The target is the RNA polymerase sigma-70 factor from Embleya, or possibly one domain of it. Its sequence is: MSPTDAAIGGEPRTLPVSFHAYRQAHAATWLDYARVHLDDPDRARTLVARALLDLARTWAHALRRPNVHAYAWALFRRHLDEYSPHPARIAVATSPHTPSLPGRHYDVLILRTRLRCSAEQVADLLGTTADGVRCDLRWALRRSATHPGTTDPSEDIP

The binder is an 87-residue minibinder that starts as: DDDDESAARMFRRLRRALRKLIRRLKRLKKGKDIDAEEKEEIRLLIKEIAILLYMLYKYKRAYRRRYARLLRRRRRRDRDVDRDRDD

Predicted starting complex, target first:
Amino acid sequence: MSPTDAAIGGEPRTLPVSFHAYRQAHAATWLDYARVHLDDPDRARTLVARALLDLARTWAHALRRPNVHAYAWALFRRHLDEYSPHPARIAVATSPHTPSLPGRHYDVLILRTRLRCSAEQVADLLGTTADGVRCDLRWALRRSATHPGTTDPSEDIP
Amino acid sequence: DDDDESAARMFRRLRRALRKLIRRLKRLKKGKDIDAEEKEEIRLLIKEIAILLYMLYKYKRAYRRRYARLLRRRRRRDRDVDRDRDD
């Protein structure tokens, strides 16, 4: 089966190898991120499965976007926000020890500190640069440091 | 194991897909009078190739360990030549 036929064939089992590689590289992190924000592991699995199906169905469109990784992350975040628009996200954002953060800085904070992804892993996932991730993390940690107790400076945050 | 075998199979699929995409890219870039549609196809191919290269990098250690073990266990004479490595 040629790659072009698989991409056009459109059925889930005939999806391009590039989609399967993307899913295999990142699906576990999507699940871990969802589990931080949802009480129920089954809900996290269901949400990630729905987001991956949506990405699969729109994979050709994703490849046409300027930044495939940013497209995929935004798609996942839309599913997470719609599935649980209020309790977990608002509780984290409104903690008296967690200042309001721009969405990108919040994502970086969770990925680096709670999921312990490297700056390079986060950059690949979000479609940005490792230096930008390091900057975003330093900024987020500095704001959290003015309110000790909201962010534990774990070992090994580069 | 099943996880190691699945990773090795994915790595081989990635390498084959990558070679096909690179050949397609080379043919399009050598064409004369490249129109707007062909330029867009070239851009999309470059993006898909970049994704495959990234994934190959992530799998390369697991694949190399498994491949080296498989070659040592199998009798090269029955499998024909060792083949070659591809790029």
């Amino acid at each position: 089966m040629s790659p072009t036929d698989a991409a056009i064939g459109g059925e889930p089992r005939t999806l391009p190898v590039s989609f399967h590689a993307y899913r295999q590289a990142h699906a576990a992190t999507w699940l871990d991120y969802a589990r931080v924000h949802l009480d129920d592991p089954d809900r996290a699995r269901t949400l990630v499965a729905r987001a991956l199906l949506d990405l699969a169905r729109t994979w050709a469109h994703a490849l046409r976007r300027p930044n495939v990784h940013a497209y995929a992350w935004a798609l996942f975040r839309r599913h997470l926000d719609e599935y649980s628009p209020h309790p977990a996200r608002i509780a984290v954002a409104t903690s008296p020890h967690t200042p309001s953060l721009p969405g990108r800085h919040y994502d970086v904070l969770i990925l680096r500190t709670r999921l312990r992804c490297s700056a390079e892993q986060v950059a690949d996932l979000l479609g940005t640069t490792a230096d930008g991730v390091r900057c975003d993390l330093r900024w987020a940690l500095r704001r959290s440091a003015t309110h000790p107790g909201t962010t534990d400076p774990s070992e090994d945050i580069p | 194991d099943d996880d190691d075998e699945s990773a090795a199979r994915m790595f081989r699929r990635l390498r084959r897909a990558l070679r096909k995409l690179i050949r397609r890219l080379k043919r399009l870039k050598k064409g004369k009078d490249i129109d707007a549609e062909e330029k867009e196809e070239i851009r999309l191919l470059i993006k898909e190739i970049a994704i495959l290269l990234y994934m190959l990098y992530k799998y390369k250690r697991a694949y190399r360990r498994r491949y080296a073990r498989l070659l040592r266990r199998r009798r090269r004479r029955d499998r024909d030549v060792d083949r070659d490595r591809d790029d």

The site on the target is mostly helical and takes in the stretch from P16 to H26, residues between W59 and H69, and D124. All structures and binding outcomes here are computational predictions, not experimental measurements. The starting design, which cannot be placed reliably on the target, is the first baseline.

Problem. Report the expected effect on binding of E48D, in the binder's second helix.

Solution. Binding is likely improved in the model. With glutamate the complex has no dependable arrangement. Aspartate settles against target P16 and L63 and hydrogen bonds to S18 and to the backbone at V17 and S18. The shorter side chain may hold its carboxylate at a better distance for these donors. E48D enters the baseline.

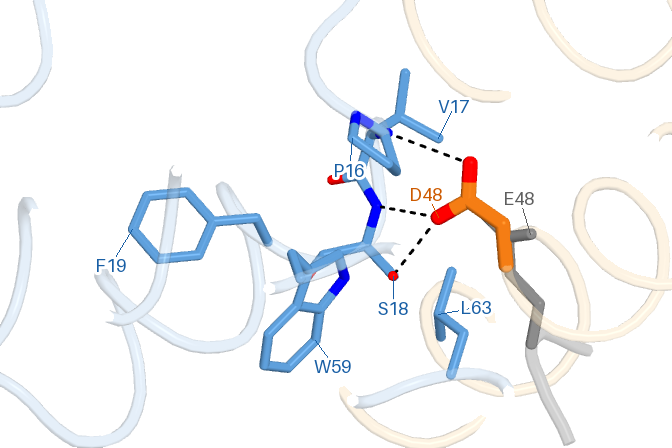
E48D near target P16, V17, S18 and L63, with the old side chain gray, the new one orange and target residues blue. Throughout, dashed lines are the polar contacts of just the one model drawn; the text counts only contacts that most of the models share.

Problem. How does I51L, a turn further along that helix, change predicted affinity?

Solution. It probably raises it greatly. Isoleucine touches target S18 and V68, whereas leucine touches S18 and W59. Leucine branches farther from the backbone, which may let it fit against the tryptophan ring, and it also suits a helix better. I51L is kept.

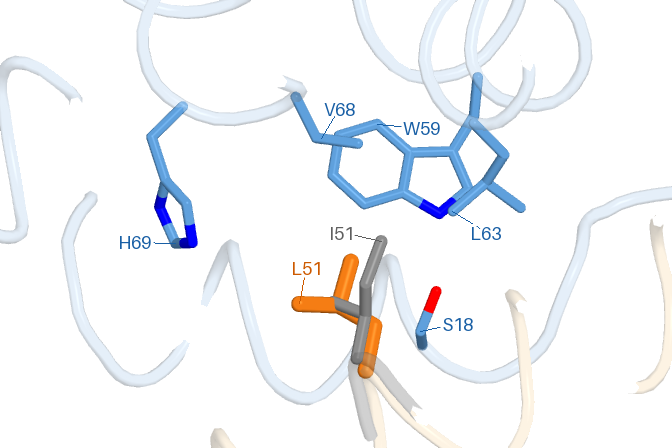
I51L among target S18, W59, L63, V68 and H69.

Problem. What is the net effect of L14I/E40D, in the first and second helices respectively?

Solution. A net gain in binding is predicted. I14 meets target A21, where leucine had no lasting contact, and D40 preserves the salt bridge that glutamate made with target R64. Binder A17, L44 and L51 gain nonpolar contacts with target V17, A60 and L63 respectively, while binder R13 and K47 give up some interactions. Closer hydrophobic packing could explain the gain, but neither mutation can be credited separately. Both are carried forward.

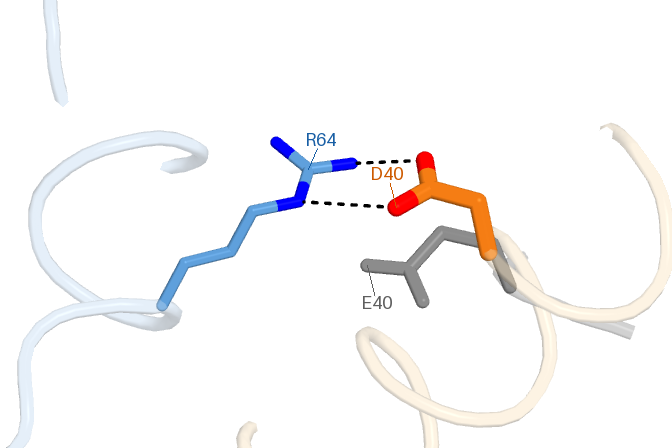
E40D beside target R64.

Problem. Determine whether modeled binding rises after K47L/Y59S, both in the second helix.

Solution. No, it falls sharply in the model. L47 retains lysine's contact with target L63 and adds R64. Binder Y59, however, lay against target A21 and Q24 and hydrogen bonded to the A21 backbone, and serine keeps none of this. The binder shifts, and its S6 and M10 lose hold of Q24. Removing the ring is a plausible cause, though the paired mutations leave that unproven. The baseline stands.

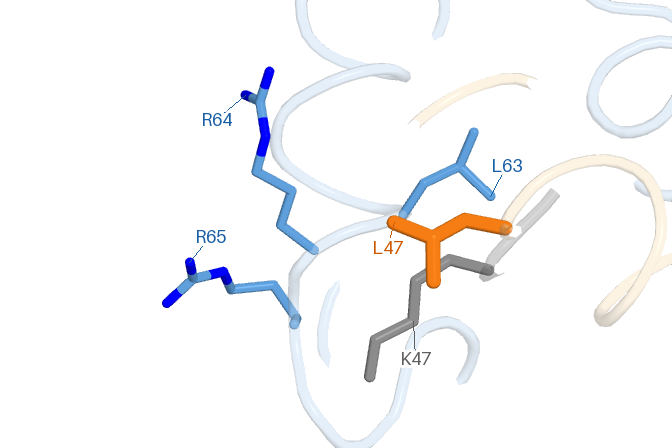
K47L beside target L63, R64 and R65.

Problem. Can A62M, in the second helix, be regarded as beneficial for engaging the target?

Solution. No, it is predicted to be inconsequential. Neither alanine nor methionine makes steady contact with the target, so the added nonpolar surface apparently has no partner. It is not adopted.

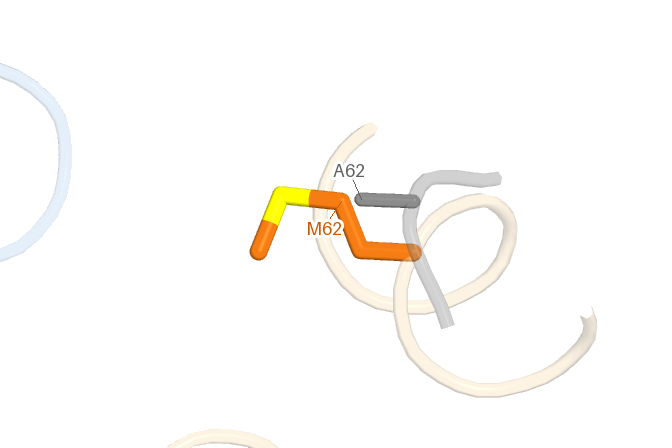
A62M, with no target residue near enough to show.

Problem. What would you expect from A17F, in the first helix?

Solution. Expect much weaker binding. The binder's alanine rests against target V17, and phenylalanine loses that contact without forming another. Binder Y59 picks up target A25, but the hydrogen bond from binder S6 to target Q24 disappears. The space facing V17 probably suits a methyl group better than a ring. Alanine stays.

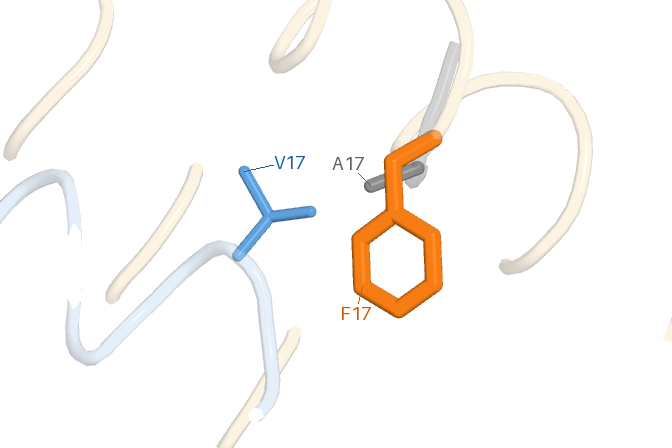
A17F beside target V17.

Problem. Report the expected binding of K20R, also in the first helix, relative to the baseline.

Solution. It is likely comparable. Lysine has no persistent target contact, and arginine only grazes target V17. The swap preserves the positive charge at what seems to be the rim of the interface. The baseline is unchanged.

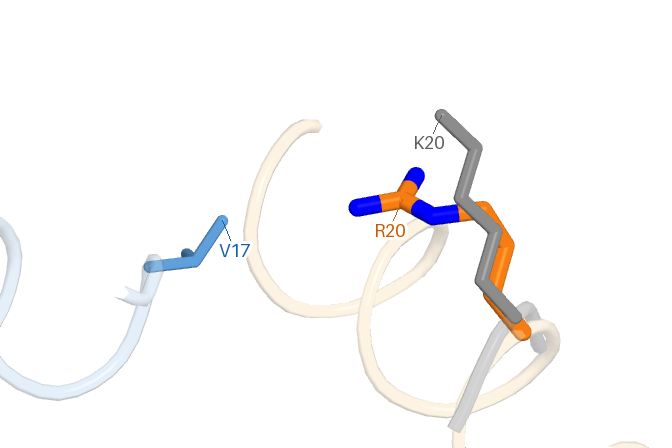
K20R near target V17.

Problem. How does R24K/L45T, in the first and second helices respectively, change predicted affinity?

Solution. It probably lowers it greatly. Neither position engages the target, before or after. Even so, binder M10, I14 and A17 lose contacts with target Q24, A21 and V17 respectively, despite some gains elsewhere. An indirect effect on how the binder's helices sit together is possible, but this variant cannot say which mutation is responsible. Both are dropped.

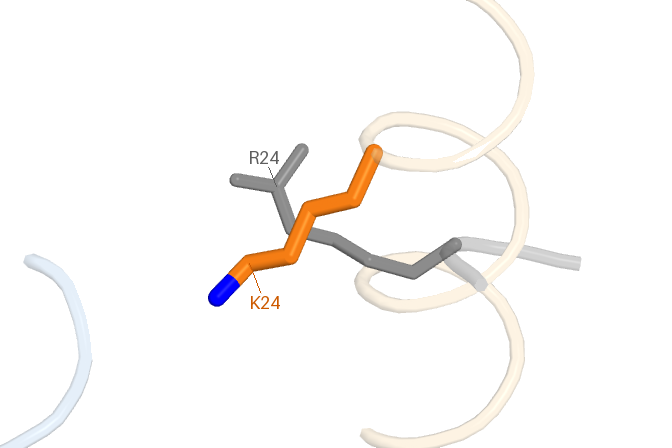
R24K, with no target residue in range.

Problem. What is the net effect of A7L in the first helix together with Y59H in the second?

Solution. The prediction is a large net loss. Binder A7 brushes target Q24, while leucine makes no steady contact. Histidine touches target A25 in place of tyrosine's interactions with A21 and Q24. The binder moves, and its M10, I14 and A17 again lose contacts. Either mutation could contribute, and neither is kept.

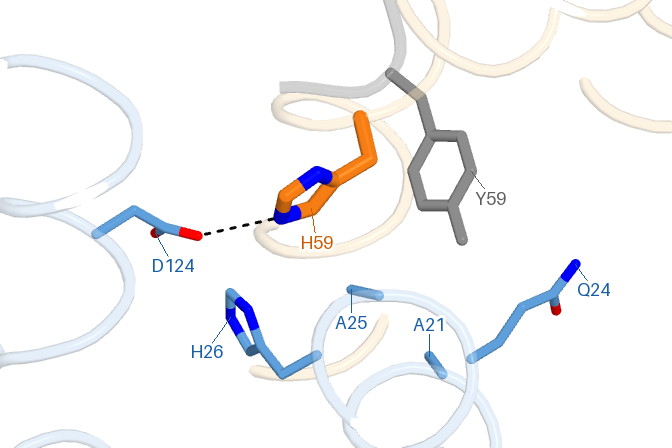
Y59H among target A21, Q24, A25, H26 and D124.

Problem. Determine whether modeled binding rises after R24K alone.

Solution. No, it is predicted to fall steeply, so this mutation suffices for a large loss without L45T. Binder position 24 still has no steady target contact, yet binder S6 and M10 lose target Q24, and I14 loses A21. Arginine may help position the first helix, though its contacts with the target offer no explanation. R24 is retained.

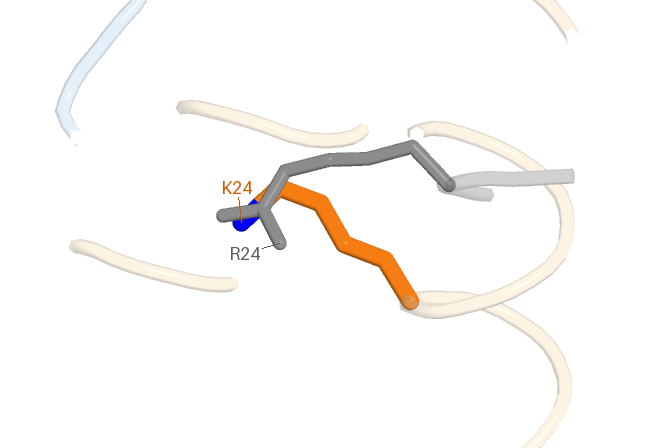
R24K as a single mutation, with no target residue close by.

Problem. Can A62M/A68R, in the binder's second and third helices respectively, be regarded as beneficial?

Solution. No, the computed effect is negligible. Neither position engages the target with its old or new side chain, which fits the result for A62M alone. The baseline stays as it is.

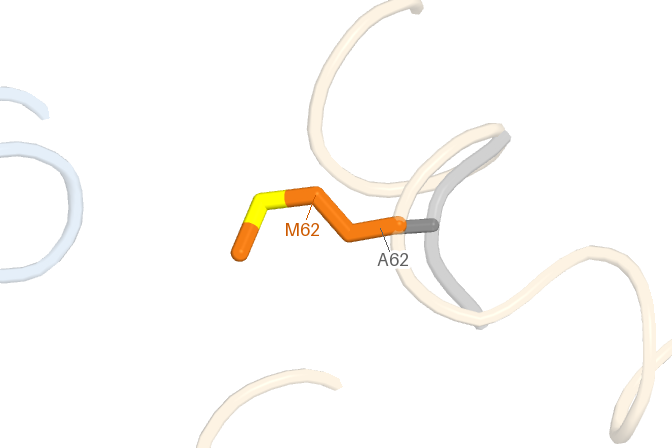
A62M from the paired variant, with no target residue within view.

Problem. What would you expect from M55L, in the second helix?

Solution. Expect roughly unchanged binding. Leucine keeps methionine's contact with target A21 and adds Y22, while binder L51 loses touch with target S18. These changes may offset each other, and either hydrophobic side chain seems to serve. Methionine remains.

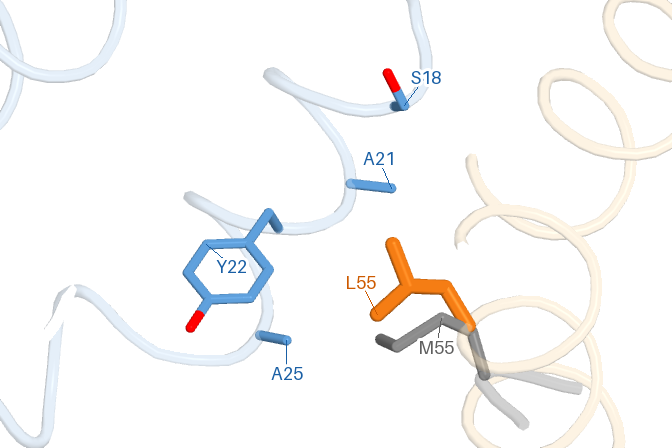
M55L among target S18, A21, Y22 and A25.

Problem. Report the expected binding of L52M, in the second helix, relative to the baseline.

Solution. It is likely much impaired. Both side chains lie against target V17 and S18, so the partners alone do not explain the loss. Elsewhere, binder M10, I14 and L51 lose target Q24, A21 and L63 respectively, while binder R13 and K47 regain earlier contacts. The longer, unbranched methionine may seat the helices differently. Leucine is kept.

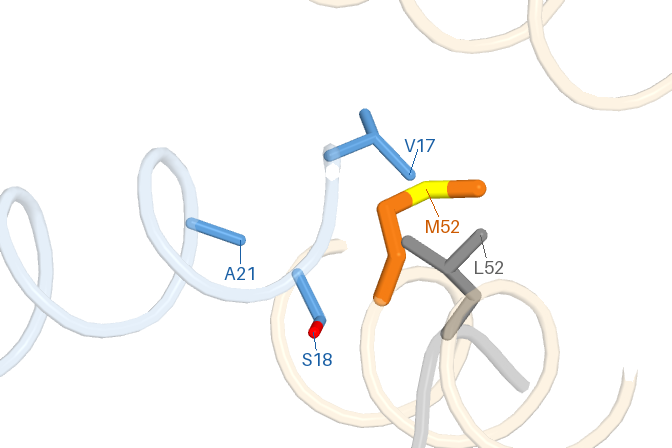
L52M beside target V17, S18 and A21.

Problem. How does Y59H by itself change predicted affinity?

Solution. It probably lowers it greatly, even without A7L. Histidine touches target A25 and hydrogen bonds to D124, but gives up tyrosine's packing with A21 and Q24 and its bond to the A21 backbone. The binder shifts, and its M10 and I14 lose contacts. Like serine, histidine seems unable to match the reach of tyrosine's ring and hydroxyl. Y59 stays.

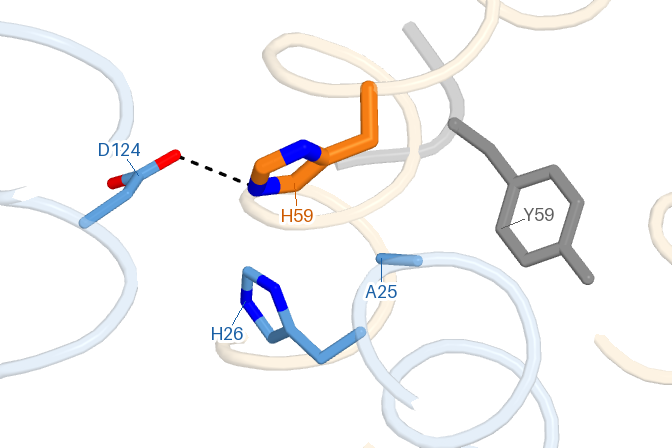
Y59H near target A25, H26 and D124, with the old binder laid onto the new pose.

Problem. What is the net effect of L52I?

Solution. A large net loss is predicted. Leucine sits against target V17 and S18, but with isoleucine the binder can no longer be placed with confidence. The two are isomers, so shape is the likelier issue than size: branching next to the backbone may crowd this spot or strain the helix. The baseline holds.

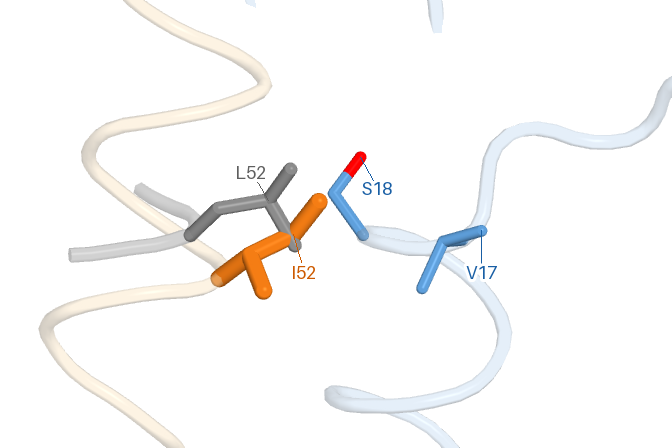
L52I with target V17 and S18.

Problem. Determine whether modeled binding rises after L52A.

Solution. No, it falls in the model, though less than with methionine or isoleucine. Alanine still touches target V17 and S18, but the binder changes position. Its K47 gains hydrogen bonds to the target backbone at L63 and R65, while its S6 loses Q24 and its M10 loses H20 and A21. Together, the substitutions suggest that too little bulk costs less here than bulk of a different shape. L52 is retained.

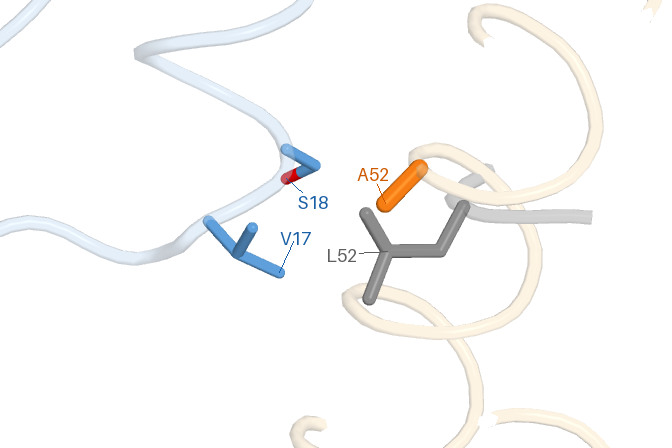
L52A beside target V17 and S18.

Problem. Can R43H in the second helix, with D84E in a loop, be regarded as beneficial?

Solution. No, the pair appears inconsequential in the prediction. Neither position holds a target contact before or after, which probably explains the tolerance. Neither mutation is adopted.

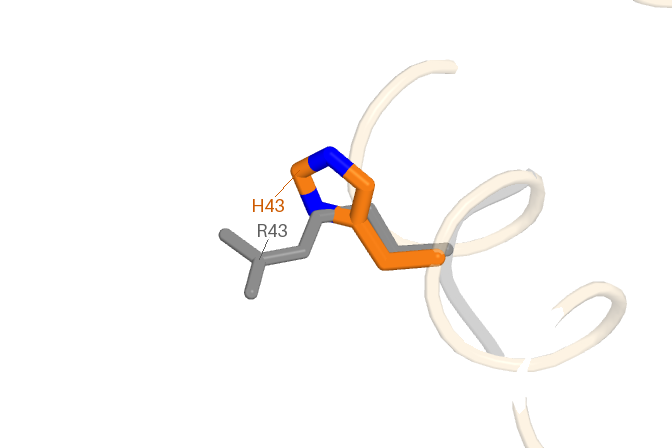
R43H, with no target residue near enough to draw.

The best design is L14I/E40D/E48D/I51L, which has a confidently modeled interface and is predicted to bind far better than the start. Its sequence is: DDDDESAARMFRRIRRALRKLIRRLKRLKKGKDIDAEEKDEIRLLIKDIALLLYMLYKYKRAYRRRYARLLRRRRRRDRDVDRDRDD

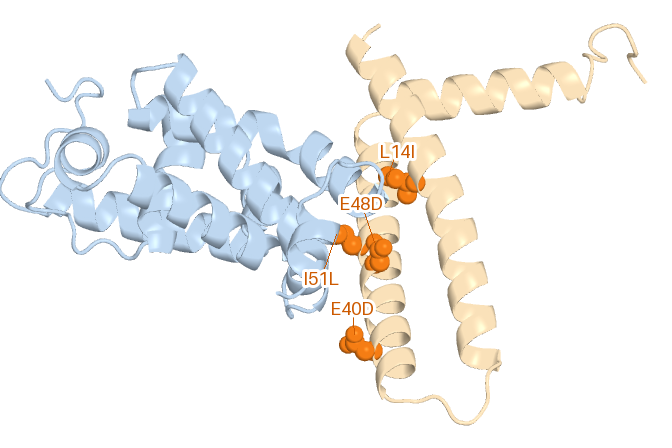
The final complex, with the target pale blue, the binder pale orange and side chains that differ from the start as orange spheres.

For this target, the predictions favor two helices presenting closely fitted nonpolar side chains, flanked by polar anchors. On the binder's second helix, they favor aspartate at 48 to hydrogen bond with target S18, leucine at 51 against S18, W59, L63 and V68, and leucine at 52 against V17 and S18. Position 55 takes methionine or leucine against target A21, and 59 needs tyrosine for A21 and Q24. Binder L44 and K47 cover the target's L63 region. Binder D40 pairs with target R64, while binder Y54 and K58 engage target D124.

On the first helix, the favored design keeps a small alanine at 17 facing target V17, I14 against A21, M10 across H20, A21 and Q24, and S6 bonded to Q24. Losses among these contacts recur in the variants predicted to be weaker.

The predictions argue against a ring at binder position 17, histidine at 59, and methionine, isoleucine or alanine at 52. They also disfavor lysine in place of R24, even though that residue has no steady target contact. The changes tried at binder positions 20, 43, 62, 68 and 84 are tolerated but bring no predicted gain.